Researcher: The target is a Sel1 repeat-containing family protein from Salmonella enterica I, possibly just one domain of it, and the binder is a nanobody.

The target sequence: MNHSITSHPCDNVSLAQLTELAQSGNSEAQYILGRLYNDERIDGSEEDKLSFYWLQQAAEQGHCEAQYWLGLRYKDTPTGHER

The starting nanobody: QVQLVESGGGLVQAGGSLRLSCAVSGRTDSIRAVGWFRQAPGKEREFVATIHRSPGVSLYADSVKGRFTISRDTAKNMVFLQMNSLKIEDTALYYCAVKLRGGRLDVESESEYNYWGQGTQVTVSS

This is the structural model for those sequences.
């Protein structure tokens, strides 16, 4: 699945604007922000928690790529069907 | 163990364009983002733009949105900053910088960047 930034409504934004879009419910912004935190995360860190949170928000709105990335997080922790 | 070499700076009239290049070499497997910062005379160094490795998104300071575009050529380990509609206030020494894996997602903070180039001067005249 390709994630071209030139075709996203989140193109040419600041990190603050991306965060505001995510907070307002934009699922693509939530996915992108969650992926950015996922790249920086260390187990147990704030970035780890924020990655999970934002990916979960996007996934709950049906964002397919967020669902995939969130699924990778659940592979080693079979805690049931939390979303 | 990352080396950065900027090029492409120069003198340009207001309204004009320049393209800066950053050649990245050394151990590149841990690079998570490449950014551009600038420092005008008498001012603190400020964030301009960054391009993240994965996901491959670009983020910009408010002062340059819509005018500057950061891009990369991963095969050549090159990062570019295309600067259009240049203004006198864009005059500065422009630095390329590399953020390694780890740290915090505060890509606008220079303290998150581990390796820096020497800078290339951009001078915008009226």
């Amino acid at each position: 699945m390709n994630h071209s930034i030139t075709s996203h409504p989140c193109d040419n934004v600041s990190l603050a604007q991306l965060t505001e879009l995510a907070q307002s419910g934009n699922s693509e912004a939530q996915y992108i922000l969650g992926r950015l935190y996922n790249d920086e995360r260390i187990d147990g860190s704030e970035e780890d928690k924020l990655s999970f949170y934002w990916l979960q928000q996007a996934a709950e709105q049906g964002h397919c790529e967020a669902q995939y990335w969130l699924g990778l997080r659940y592979k080693d922790t079979p805690t049931g069907h939390e979303r | 163990q990352v080396q950065l070499v900027e090029s492409g700076g120069g003198l340009v009239q207001a309204g004009g364009s320049l393209r800066l290049s950053c050649a990245v070499s050394g151990r590149t497997d841990s690079i998570r983002a490449v950014g551009w910062f600038r420092q005008a005379p008498g001012k603190e160094r400020e964030f301009v733009a960054t391009i993240h490795r994965s996901p491959g998104v670009s983020l910009y300071a408010d002062s340059v949105k819509g005018r500057f575009t950061i891009s990369r050529d991963t095969a050549k380990n090159m990062v570019f900053l295309q600067m259009n509609s240049l203004k006198i206030e864009d005059t500065a020494l422009y630095y390329c910088a590399v953020k390694l894996r780890g740290g915090r997602l505060d890509v606008e903070s220079e303290s998150e960047y581990n390796y820096w180039g020497q800078g290339t001067q951009v001078t915008v005249s009226s």

Where is the site?

Modeller: It spans helices and adjoining loops toward the target's N-terminal end. Numbering is sequential along each chain, with no antibody scheme. Every structure and binding effect here is inferred by computation, not observed. Each mutant is compared with the reference, the best design so far. Initially that is the starting nanobody, which has no reliable predicted placement on the target.

Researcher: What does P55D in CDR2 do?

Modeller: It ranks lower. Neither the proline nor the aspartate version docks convincingly, so contacts cannot explain the difference. The starting design remains the reference.

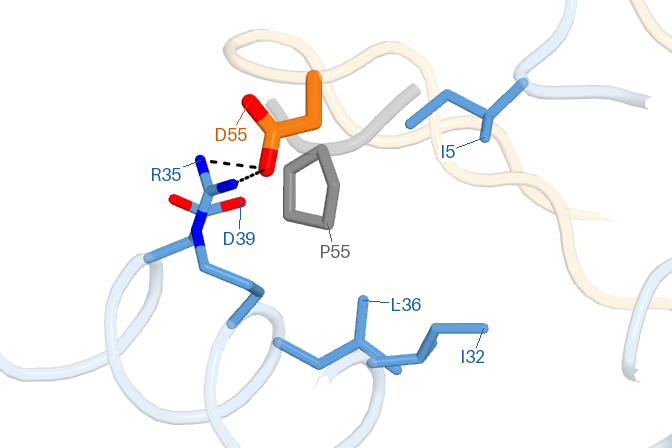
P55D near target Ile32, Arg35, Leu36 and Asp39, with the old side chain gray, the new one orange and target residues blue. The close-ups each come from a single predicted structure, whose polar contacts are dashed; a bond that most other predictions lack is treated as absent in the text.

Researcher: And R32K in CDR1 with G56E in CDR2?

Modeller: That mutant is superior by the score and becomes the reference. A credible complex now appears, in which binder Lys32 lies against target Asp39 and forms a salt bridge with it. Binder Glu56 finds no lasting partner. The charge pairing may help, but the swaps come together, so neither can take the credit.

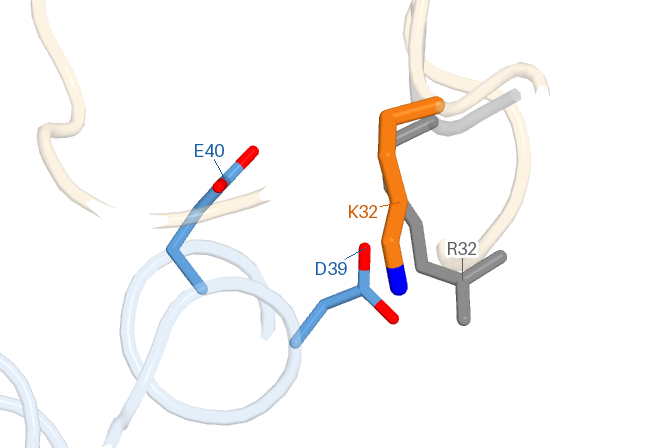
R32K beside target Asp39 and Glu40.

Researcher: How does H52L in CDR2 fare?

Modeller: It is predicted to be deleterious and is dropped. Binder His52 rests on target Leu36 and Asp39 and hydrogen-bonds to the aspartate. With leucine, which has neither a ring nor a polar group, the nanobody has no dependable placement.

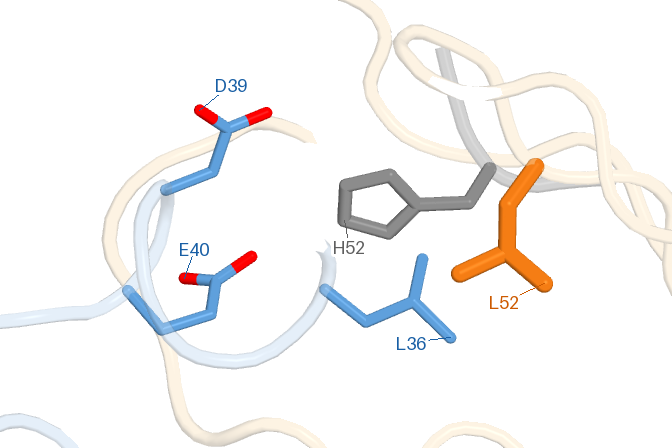
H52L with target Leu36, Asp39 and Glu40.

Researcher: What about H52F?

Modeller: This mutant ranks far higher and is the new reference. Binder Phe52 keeps the contact with target Leu36 while giving up Asp39. Since phenylalanine cannot make histidine's hydrogen bond either, the likely requirement is a flat ring against that leucine.

The surroundings adjust too. Binder Lys32 gains a hydrogen bond to the target's Leu36 backbone, the binder's Gly102 backbone bonds to target Asp39, and binder Arg104 meets target Glu47. Binder Lys99 loses its salt bridge to target Glu40, and binder Glu108 its bond to the target's Leu15 backbone.

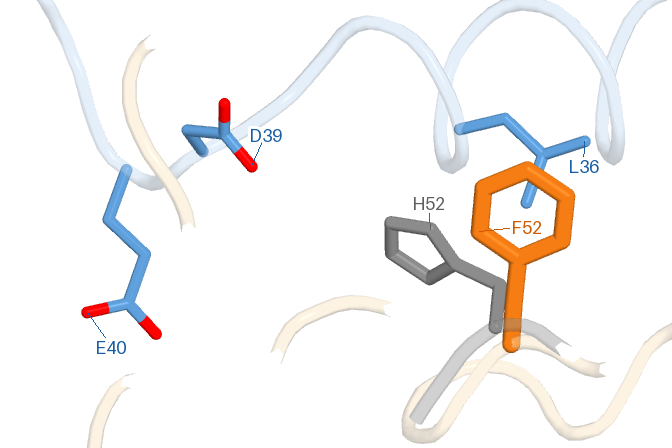
H52F with target Leu36, Asp39 and Glu40.

Researcher: Suppose S58R in CDR2 is combined with G103E in CDR3?

Modeller: The pair is far inferior by the score. Binder Ser58 only grazes target Cys10 and Val13, whereas arginine forms a salt bridge with target Asp11. However, binder Gly103's backbone bond to target Arg41 gives way to a glutamate against target Ile42 and Glu47, plausibly repelled by the latter. Binder Arg104 also leaves target Glu47, and binder Leu105 leaves target Leu15.

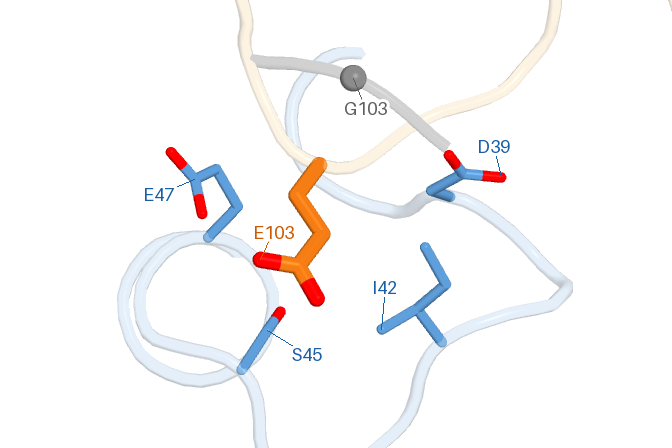
G103E among target Asp39, Ile42, Ser45 and Glu47.

Researcher: What comes of L59F in CDR2 with L105M in CDR3?

Modeller: The mutant ranks lower. Binder Leu59 sits on target Val13 and Leu15; phenylalanine trades Val13 for Ser14, Leu18 and Leu36. Binder Met105 touches target Leu15, Leu36 and Tyr37, as leucine does. Binder Val57 loses target Leu36, and framework Tyr60 loses both target Asn12 and a backbone-to-backbone hydrogen bond with target Val13. The bulkier ring may be prying that pairing apart.

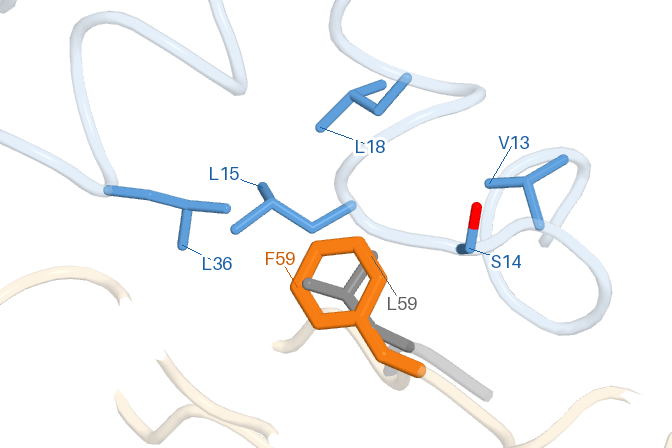
L59F with target Val13, Ser14, Leu15, Leu18 and Leu36.

Researcher: How about P55A together with R101F in CDR3?

Modeller: They are predicted to be strongly deleterious. Binder Pro55 rests on target Arg35 and Leu36, but alanine reaches only Arg35. Binder Phe101 touches target Asp39, like the arginine, and also Glu40, with no positive charge to offer either. Binder Lys32 loses its salt bridge to target Asp39, and binder Ser54 its hydrogen bond to target Arg35. New polar links to target Asn38, Glu40 and Glu47 evidently do not compensate.

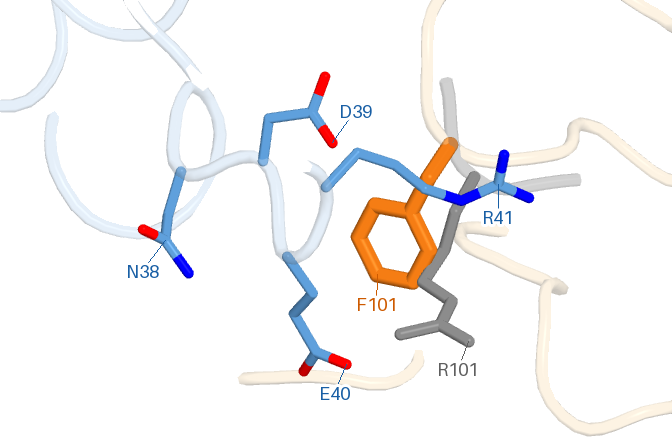
R101F beside target Asn38, Asp39, Glu40 and Arg41.

Researcher: And two methionines, P55M and S58M?

Modeller: This mutant ranks much lower. Binder Met55 retains proline's partners, target Arg35 and Leu36, while binder Met58 just brushes target Val13. Binder Ser54 again loses its bond to target Arg35, which suggests that proline's rigid ring positions the neighbouring serine.

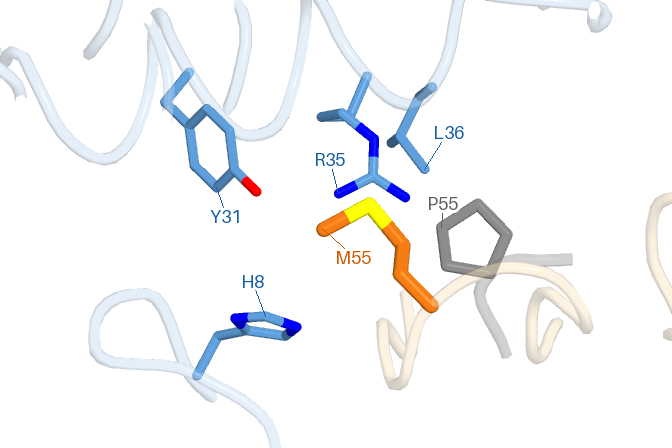
P55M near target His8, Tyr31, Arg35 and Leu36.

Researcher: What if L59F is paired with R101E?

Modeller: The result is inferior by the score. Binder Phe59 makes the same wider contacts as before, and binder Tyr60 again lets go of target Asn12 and Val13, pointing to the ring as the cause of that loss. Binder Glu101 touches target Arg41 but brings a negative charge close to target Asp39. Binder Lys32 gains a bond to the target's Asn38 backbone.

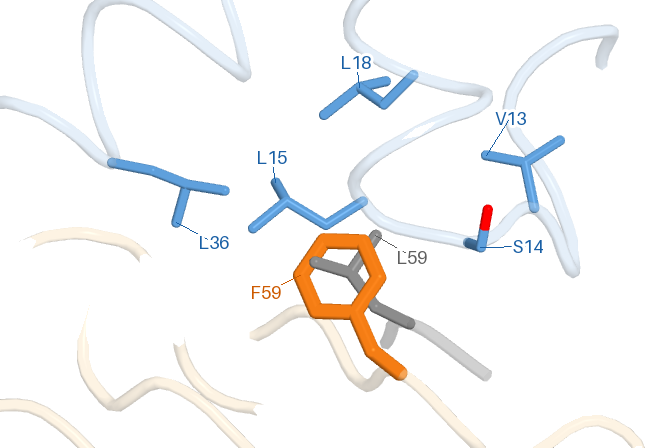
L59F against target Val13, Ser14, Leu15, Leu18 and Leu36.

Researcher: What do two tyrosines do, L59Y and G103Y?

Modeller: Together they are predicted to be highly deleterious, and no trustworthy complex emerges. They replace binder Leu59, on target Val13 and Leu15, and binder Gly103, whose backbone bonds to target Arg41. Either ring could crowd the interface.

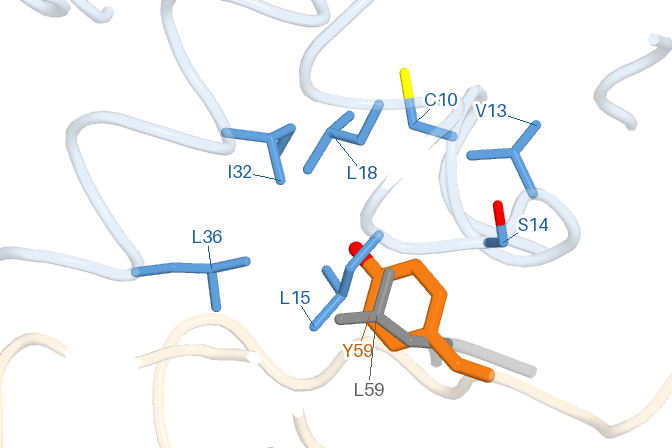
L59Y with target Val13, Leu15, Leu18, Ile32 and Leu36.

Researcher: How do V57H and S58A in CDR2 compare?

Modeller: They rank higher, and both carry forward into the reference. Binder Val57 lies on target Ile32 and Leu36. Histidine keeps Ile32, exchanges Leu36 for Cys10 and hydrogen-bonds to that cysteine's backbone. Binder Ala58 only skims target Val13, and binder Lys32 no longer presses on target Asp39. A ring that both packs and bonds is an appealing explanation, though neither swap appears alone.

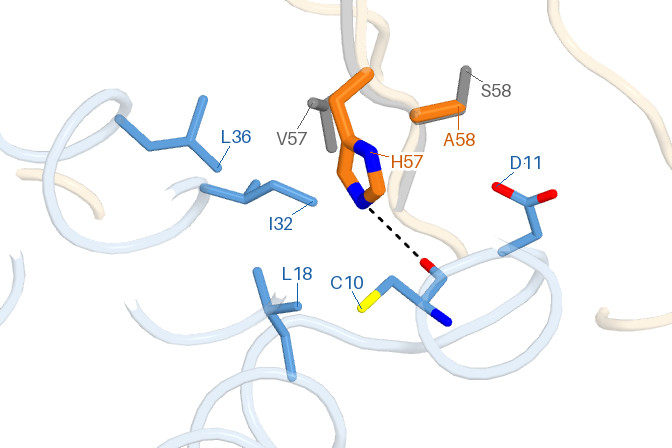
V57H and S58A near target Cys10, Asp11, Leu18, Ile32 and Leu36.

Researcher: What happens with R101Y and G102V in CDR3?

Modeller: The mutant is markedly inferior by the score and has no reliable placement. In the current reference, binder Arg101 forms a salt bridge with target Glu40, and the binder's Gly102 backbone bonds to target Asp39. Tyrosine removes the charge, and valine may hinder the backbone's close approach.

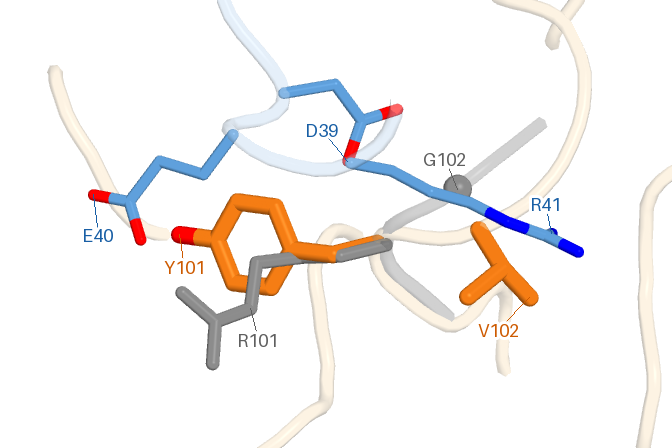
R101Y and G102V laid onto the reference pose, beside target Asp39, Glu40 and Arg41.

Researcher: And P55V by itself?

Modeller: It ranks far lower, although valine still touches target Arg35 and Leu36. Binder Ser54 now bonds to Arg35 through its backbone instead of its side chain, binder His57 loses its bond to target Cys10, and framework Lys65 moves from target Gln17 to Asn12. This single swap supports the inference that proline shapes CDR2, beyond supplying a nonpolar surface.

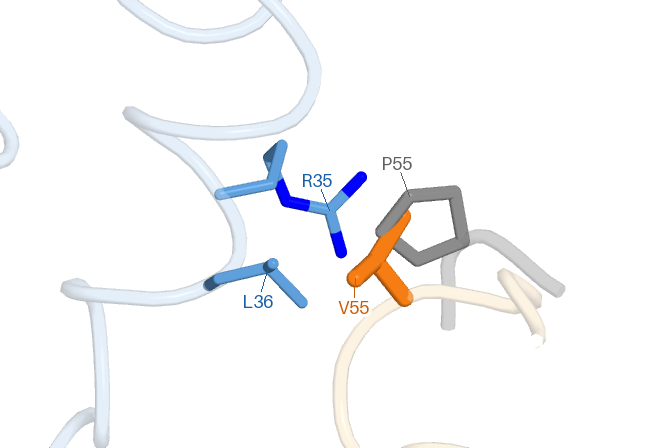
P55V against target Arg35 and Leu36.

Researcher: What about adding positive charges with H57K and G102R?

Modeller: That is predicted to be strongly deleterious, with no convincing docking. Binder His57's fit against target Cys10 and Ile32 is lost, as is binder Gly102's bond to target Asp39. Nearby acidic residues apparently do not guarantee a home for a long basic side chain.

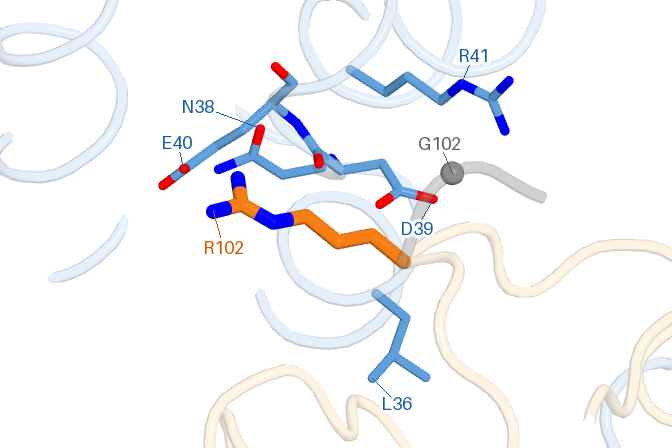
G102R laid onto the reference pose, near target Leu36, Asn38, Asp39, Glu40 and Arg41.

Researcher: How does S54R in CDR2 do?

Modeller: It is predicted to be neutral, so the reference stands. Binder Ser54 hydrogen-bonds to target Arg35, while arginine makes only glancing contact with target Arg35 and Glu40. The serine's bond therefore seems dispensable, and its loss in the position 55 mutants is probably a symptom of a disturbed loop.

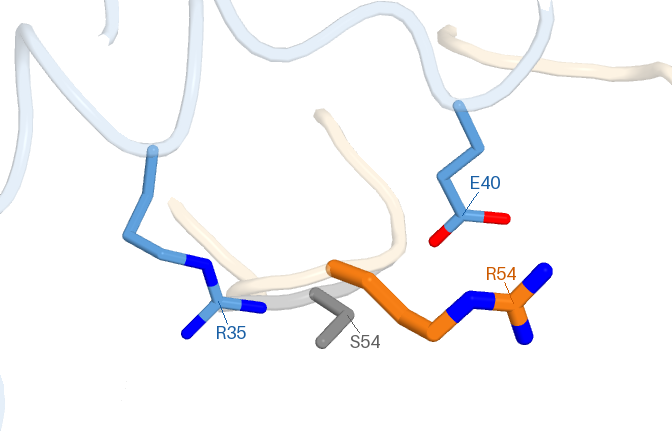
S54R with target Arg35 and Glu40.

Researcher: And H57R with G102P?

Modeller: This mutant ranks much lower and cannot be placed with confidence. Arginine may fit poorly where binder His57 meets target Cys10 and Ile32. Proline lacks the backbone NH that binder Gly102 can offer target Asp39. Either could be responsible.

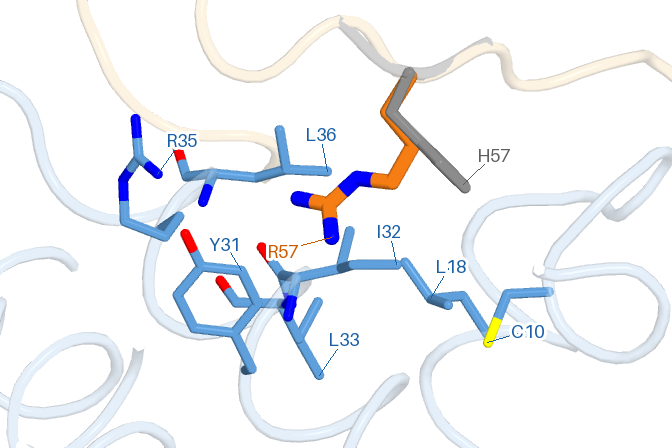
H57R laid onto the reference pose, near target Cys10, Leu18, Ile32 and Leu36.

Researcher: What is the effect of G102M and L105I?

Modeller: The pair is far inferior by the score, and the nanobody shifts on the target. Binder Met102 rests on target Leu36 in place of glycine's bond to Asp39, while binder Ile105 keeps leucine's partners, target Leu15, Leu36 and Tyr37. Binder Lys32, Leu59 and Arg101 lose their links to target Leu36, Val13 and Glu40, respectively. A side chain at 102 may force the move, though isoleucine's branching could contribute.

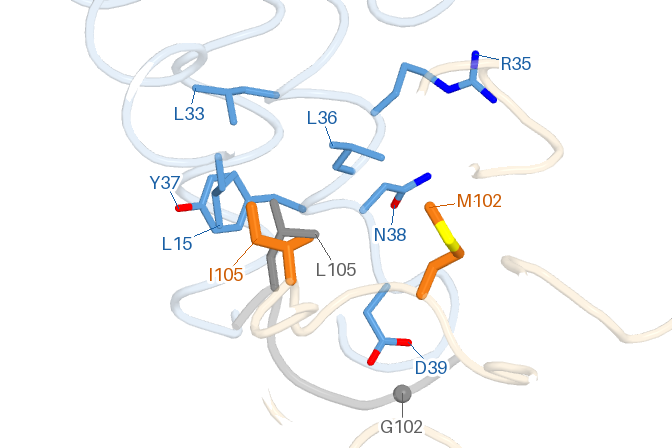
G102M and L105I with target Leu15, Leu36, Tyr37 and Asp39.

Researcher: What about F52W with P55Y?

Modeller: They are predicted to be severely deleterious, leaving no dependable complex. Binder Phe52 and Pro55 both lean on target Leu36, and the proline also on Arg35. Two larger rings may overfill that space, and losing proline could be enough by itself.

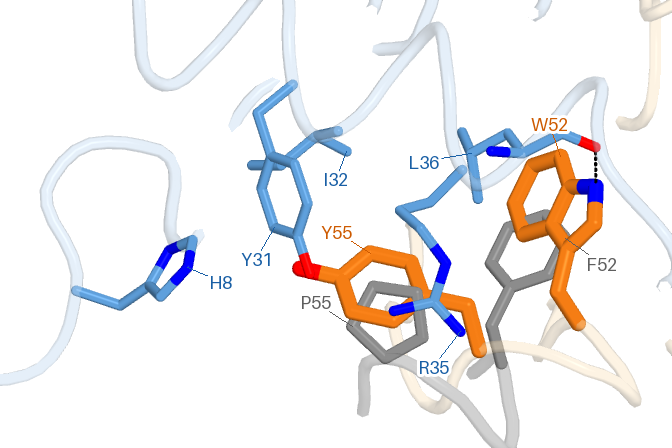
F52W and P55Y near target Tyr31, Ile32, Arg35 and Leu36.

Researcher: Which design is best overall?

Modeller: The one carrying R32K, H52F, G56E, V57H and S58A. It ranks far higher than the start, and its interface is confidently predicted.

Its sequence: QVQLVESGGGLVQAGGSLRLSCAVSGRTDSIKAVGWFRQAPGKEREFVATIFRSPEHALYADSVKGRFTISRDTAKNMVFLQMNSLKIEDTALYYCAVKLRGGRLDVESESEYNYWGQGTQVTVSS

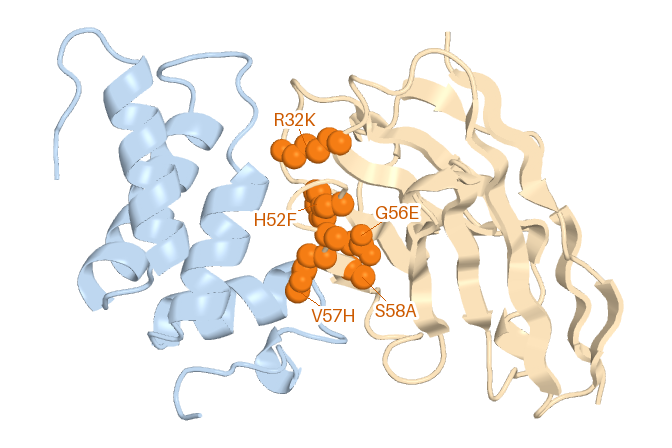
The final complex, with the target pale blue, the binder pale orange and side chains that differ from the start as orange spheres.

Researcher: What does this target want from a binder?

Modeller: The predictions favor well-fitted nonpolar cover for target Leu36 and Leu15: phenylalanine at binder 52, proline at 55 and leucines at 59 and 105. Around it, they favor hydrogen bonds to the target's backbone, from binder Lys32 to Leu36, His57 to Cys10 and Tyr60 to Val13, with binder Lys65 bonding to target Gln17. Along the target's acidic stretch, they favor arginines at binder 101 and 104, facing Glu40 and Glu47, with glycines between them that let the backbone approach Asp39. Binder 54 tolerates serine or arginine.

They disfavor replacing binder Pro55 and, on evidence from paired swaps only, rings at 59, long basic residues at 57, any of the tested side chains at 102 or 103, and negative charge beside target Asp39 or Glu47.